# Design review of a minibinder against FixJ

The target is the bacterial transcriptional regulatory protein FixJ.

Target sequence: MNNKQTVYIIDDDEGIRDGLSMLFESIGQQSQSFKSGNAFLDAYNEKMTGCLVLDIRMPKMSGLEVQRKLKQLNCTMPIIFITGHGDIPMAVEAMRLGAIDFIRKPFNEQVLLDRINEALVLDEKQHATKSNEHKEKSKVDSLSTREREVFERVTDGSMNKVIAADLGISERTVEVHRSHVMEKLEARTLAQLVRIKIMYEQLA

Starting binder sequence: MVEEFFEKAAELREAVENDESSEKIERIQREFFKLFRALKANGELTEEIIDVFEEVLIASLYKLEEIEERERQ

All structures and binding effects here are computed predictions, not measurements.

Trial 1. The predicted outcome of F33M with R37V, both in binder helix 2, is a gain in binding. Met33 keeps the phenylalanine's contacts with target Met95 and Phe102 but leaves Asp101. Val37 still rests on target Ile100, without the arginine's hydrogen bond to its backbone. Binder Lys34 gains a salt bridge to target Glu118, and binder Leu57 shifts from target Met95 to Phe102. Smaller nonpolar side chains may fit this hydrophobic patch better, though neither swap is tested alone. The variant becomes the incumbent.

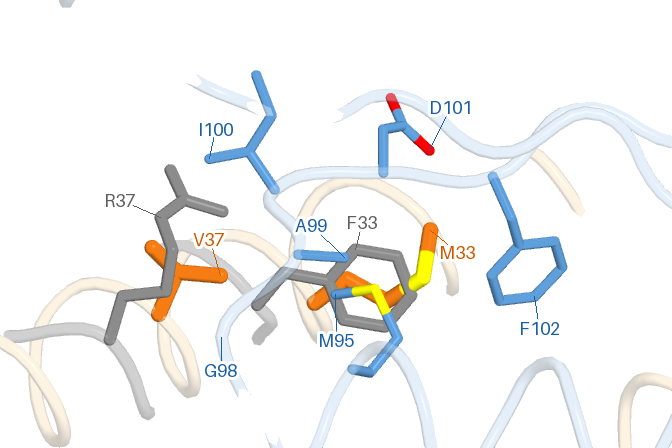
F33M and R37V near target Met95, Ile100, Asp101 and Phe102, with old side chains gray, new ones orange and target residues blue. Dashes in these pictures mark polar contacts in a single prediction; the text goes by what most predictions agree on, which may be fewer bonds.

Trial 2. As a result of L57V, in helix 3, predicted affinity decreases sharply. Valine touches the same target residues, Val92 and Phe102, and binder Ile58 even gains target Ile88. The contacts do not explain the loss, but the shorter side chain may fill the space less well.

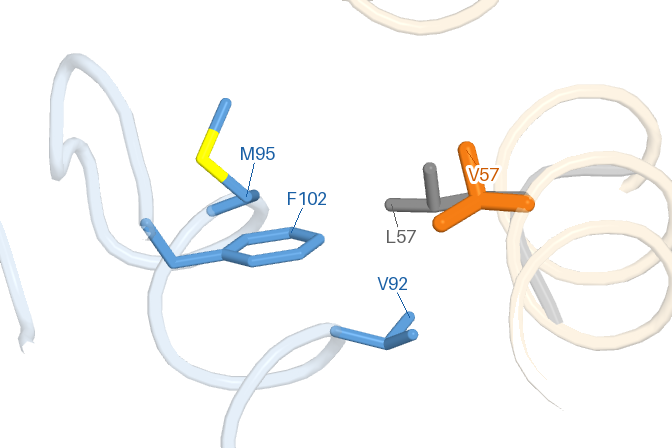
L57V beside target Val92, Met95 and Phe102.

Trial 3. With F53Y and Y62M in helix 3, the modelled grip on the target loosens greatly. Tyr53 stays against target Met95, while Met62 only grazes target Ile88, where the tyrosine sits firmly. A new salt bridge from binder Arg30 to target Asp101 does not compensate. Thinner packing, a hydroxyl in nonpolar surroundings, or both could be responsible.

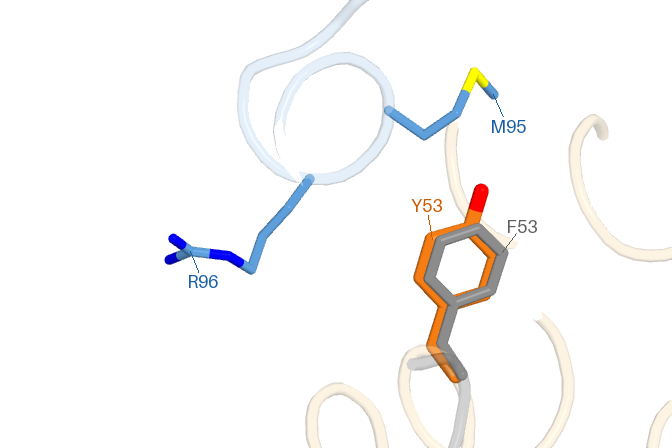
F53Y near target Met95 and Arg96.

Trial 4. R72M has essentially no effect on predicted binding. Neither side chain makes lasting contact with the target from this end of helix 3, which probably explains the indifference. The incumbent keeps Arg72.

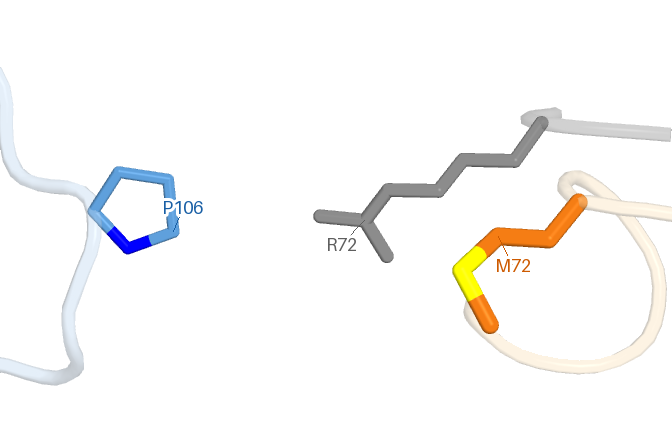
R72M shown with target Pro106.

Trial 5. F36N, in helix 2, appears detrimental to computed binding. The phenylalanine lies against target Arg96, whereas asparagine finds no stable partner, and binder Ile50 also loses Arg96. The ring plausibly covers the nonpolar stem of the arginine in a way a short amide cannot.

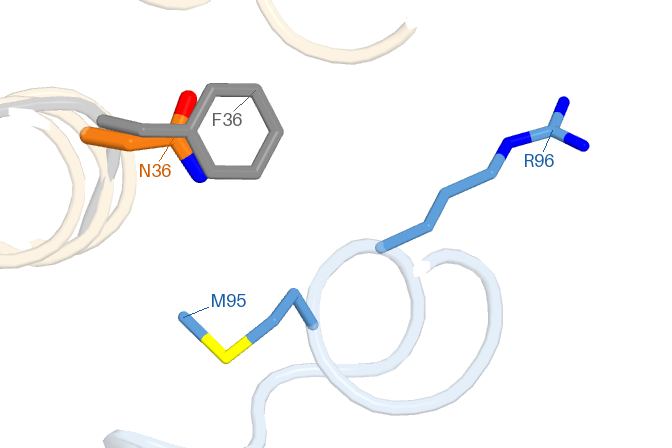
F36N near target Met95 and Arg96.

Trial 6. The predicted outcome of F36Q, L57W and E68Q together is a large loss of binding. Gln36, like asparagine, gives up target Arg96. Trp57 adds target Ala91 and Met95 to the leucine's partners, and Gln68, in helix 3, trades a salt bridge with target Arg104 for a hydrogen bond. Binder Glu65 and Arg72 gain hydrogen bonds to target Gly86 and His85, but binder Lys40, Ile50 and Glu54 lose target Gly98, Arg96 and Val92, respectively. The bulky tryptophan may tilt the binder, although its effect is not isolated.

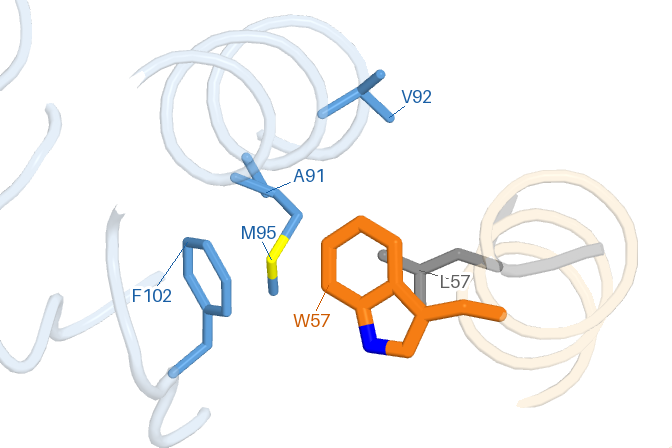
L57W among target Ala91, Val92, Met95 and Phe102.

Trial 7. As a result of R30E, in helix 2, expected affinity decreases. Both side chains lean on target Arg115, and glutamate turns a close pairing of positive charges into a salt bridge. That looks favorable, so the contacts leave this loss unexplained.

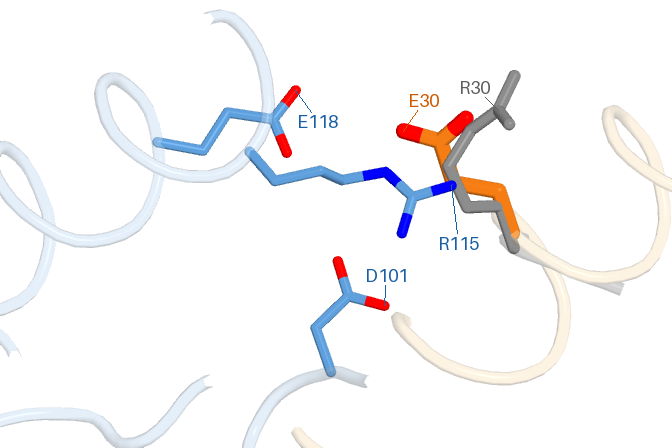
R30E near target Asp101, Arg115 and Glu118.

Trial 8. The modelled grip of the I58E variant tightens. At this helix 3 position, isoleucine presses on target Val92, while glutamate only brushes Ile88, Pro89 and Val92. No new polar bond accounts for the gain, though a partly exposed site at the rim may suit a charged side chain. I58E joins the incumbent.

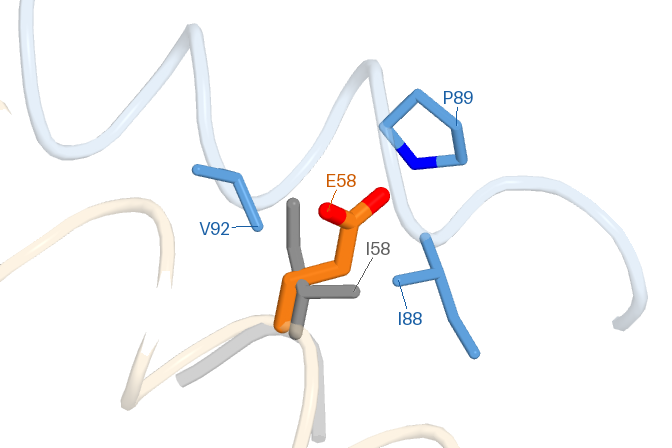
I58E beside target Ile88, Pro89 and Val92.

Trial 9. K40N with E54N greatly weakens predicted binding. In helix 2, Asn40 removes a positive charge near target Lys71 but exchanges firm contact with Gly98 for glancing ones with Met95, Arg96 and Gly98. In helix 3, Asn54 keeps target Val92 but loses both packing and a salt bridge with Arg96. Asparagine may cover too little of the target at either site.

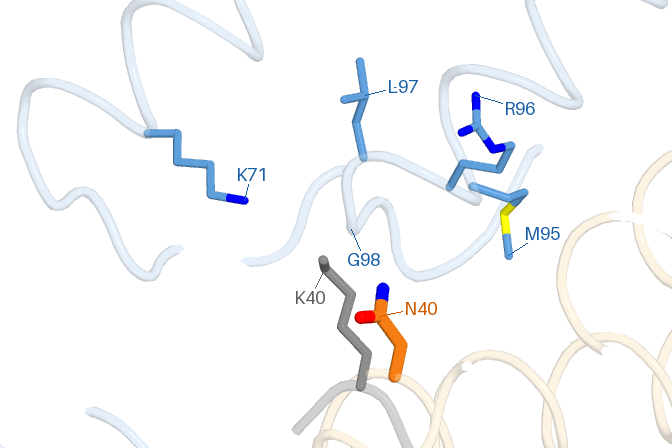
K40N near target Lys71, Met95, Arg96 and Gly98.

Trial 10. The combination of E3L, A41Y and E54V appears beneficial to computed binding. Position 3, in helix 1, has no stable target contact before or after. In helix 2, Tyr41 reaches target Ile100, Leu122 and Gln126, where alanine holds nothing. Val54 gives up the salt bridge to target Arg96 but, unlike asparagine, still nestles against both Arg96 and Val92. Binder Met33 and Glu58 also settle onto target Asp101 and Val92. The added aromatic surface is a plausible cause, but no swap can be credited alone. All three enter the incumbent.

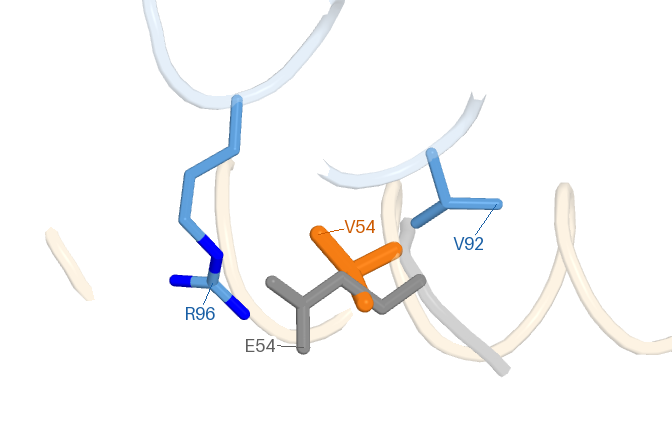
E54V beside target Val92 and Arg96.

Trial 11. The predicted outcome of I50T, in helix 3, is no real change in binding. Threonine only skims target Arg96, against which isoleucine packs, suggesting that this contact contributes little here. The incumbent keeps Ile50.

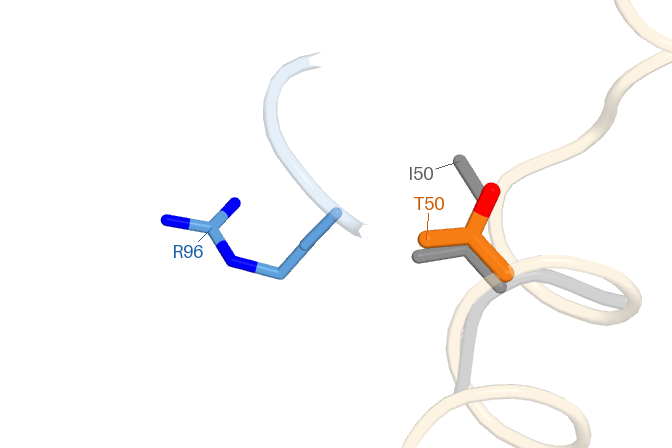
I50T beside target Arg96.

Trial 12. With D51E, also in helix 3, expected affinity holds. Aspartate scarcely reaches target Arg96, and the longer glutamate forms a salt bridge with it. The cost of shedding water and fixing a flexible side chain may cancel the attraction. The swap is not kept.

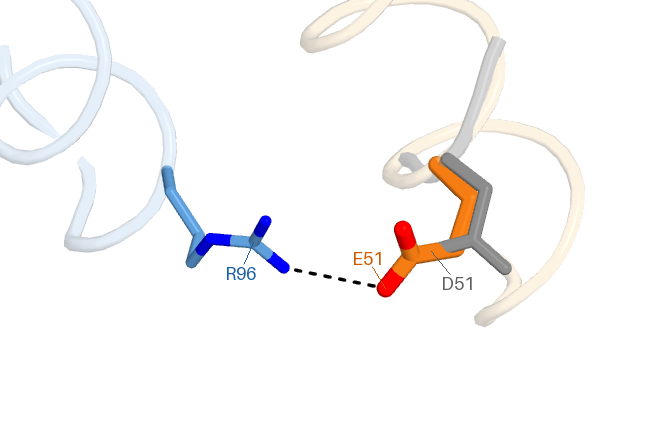
D51E beside target Arg96.

Trial 13. The modelled grip of the Y62E variant loosens. The helix 3 tyrosine covers target Ile88, which glutamate hardly meets. Methionine gives up the same packing in trial 3, consistent with a broad ring suiting this nonpolar spot.

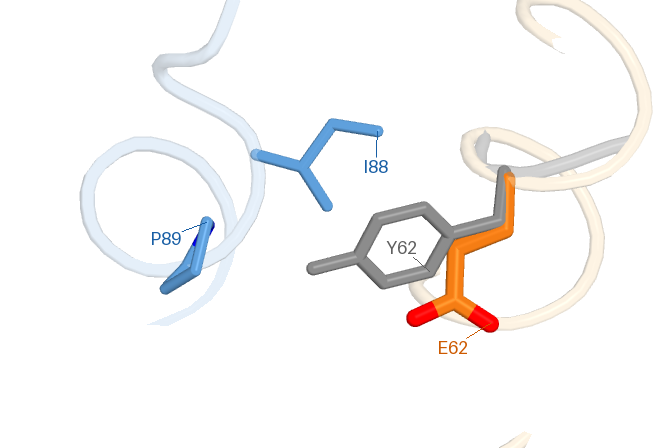
Y62E near target Ile88 and Pro89.

Trial 14. L61F, in helix 3, severely weakens predicted binding. Phenylalanine retains the leucine's target partners, Ile88 and Phe102, but binder Met33 loses target Asp101 and binder Glu58 loses target Val92. The larger, rigid ring may wedge the surfaces apart.

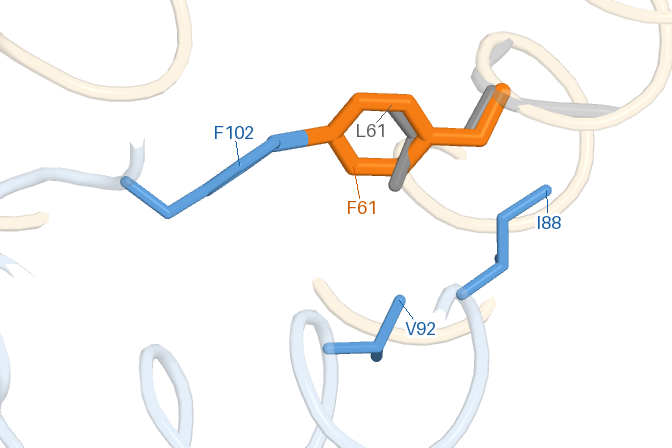
L61F among target Ile88, Val92 and Phe102.

Trial 15. V54E with L61F appears highly detrimental to computed binding. Phe61 again meets target Ile88 and Phe102, while the restored Glu54 keeps target Val92 but loses Arg96. Binder Phe36 picks up that arginine, but binder Met33 loses target Asp101, and binder Tyr41 leaves target Ile100 and Leu122. Since L61F alone produces a large loss, this says little about position 54.

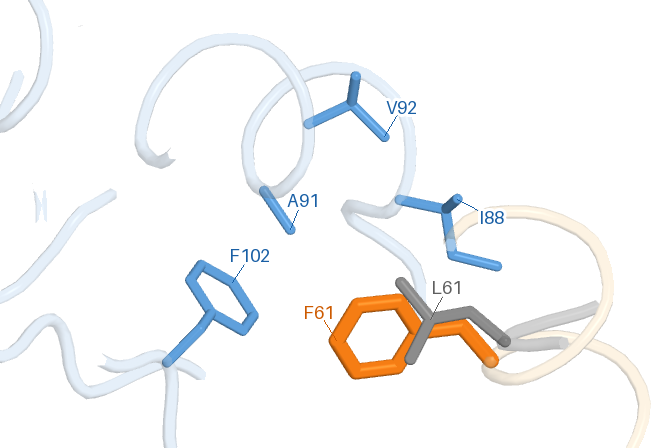
L61F among target Ile88, Ala91, Val92 and Phe102.

Trial 16. The predicted outcome of I50V with L61Q is a large loss of binding. Val50 all but lets go of target Arg96, and Gln61 remains against target Ile88 and Phe102. Binder Glu65 gains a salt bridge to target Arg104, while binder Tyr41 loses target Ile100. Given the tolerance of threonine at 50, a polar amide between hydrophobic residues is the likelier cause.

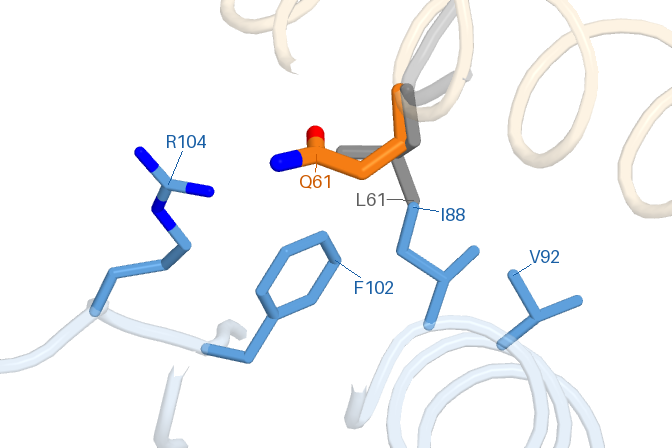
L61Q near target Ile88, Val92, Phe102 and Arg104.

Trial 17. As a result of M33V with L61F, predicted affinity decreases steeply. Val33 only grazes target Met95 and Ile100, whereas methionine lies across Met95, Asp101 and Phe102. Phe61 adds target Val92 to Ile88 and Phe102. Shrinking position 33 does not rescue L61F, and its own cost remains unknown.

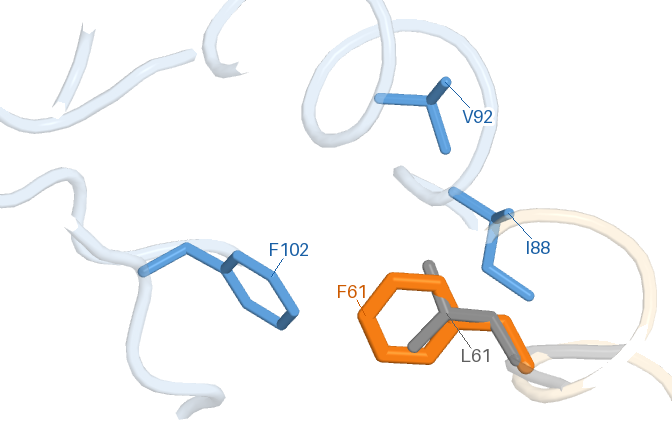
L61F beside target Ile88, Val92 and Phe102.

The best design is the incumbent from trial 10, carrying E3L, F33M, R37V, A41Y, E54V and I58E. It is predicted to bind far better than the starting design, and its interface is modelled with confidence.

Final sequence: MVLEFFEKAAELREAVENDESSEKIERIQREFMKLFVALKYNGELTEEIIDVFVEVLEASLYKLEEIEERERQ

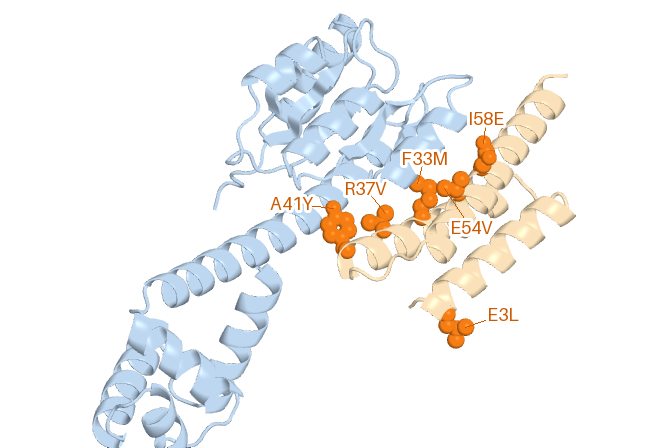
The whole final complex, with the target pale blue, the binder pale orange and side chains that differ from the start as orange spheres.

The predictions favor a closely fitted nonpolar face, formed by binder helices 2 and 3, over target Ile88, Val92, Met95, Ile100 and Phe102. Binder Leu57 and Leu61 are the most sensitive positions tested singly: valine at 57 and phenylalanine at 61 are each very costly, and tryptophan at 57 and glutamine at 61 also occur in much poorer variants. Aromatic Phe36 and Tyr62 are preferred to the polar replacements tried, although Phe36 has no steady target contact in the final model. Binder Lys40 and Phe53 are worth retaining, on evidence from combined swaps only.

The predicted gains come with binder Met33 and Val37 as a pair, with Tyr41 and Val54 alongside Leu3, and with Glu58 on its own. Extra salt bridges are an unreliable guide, since the one to target Arg115 accompanies a predicted loss and the one from binder position 51 to target Arg96 changes little. The predictions favor keeping the two leucines, maintaining packing on target Ile88 and Arg96, and avoiding added bulk or polarity at the center of the interface.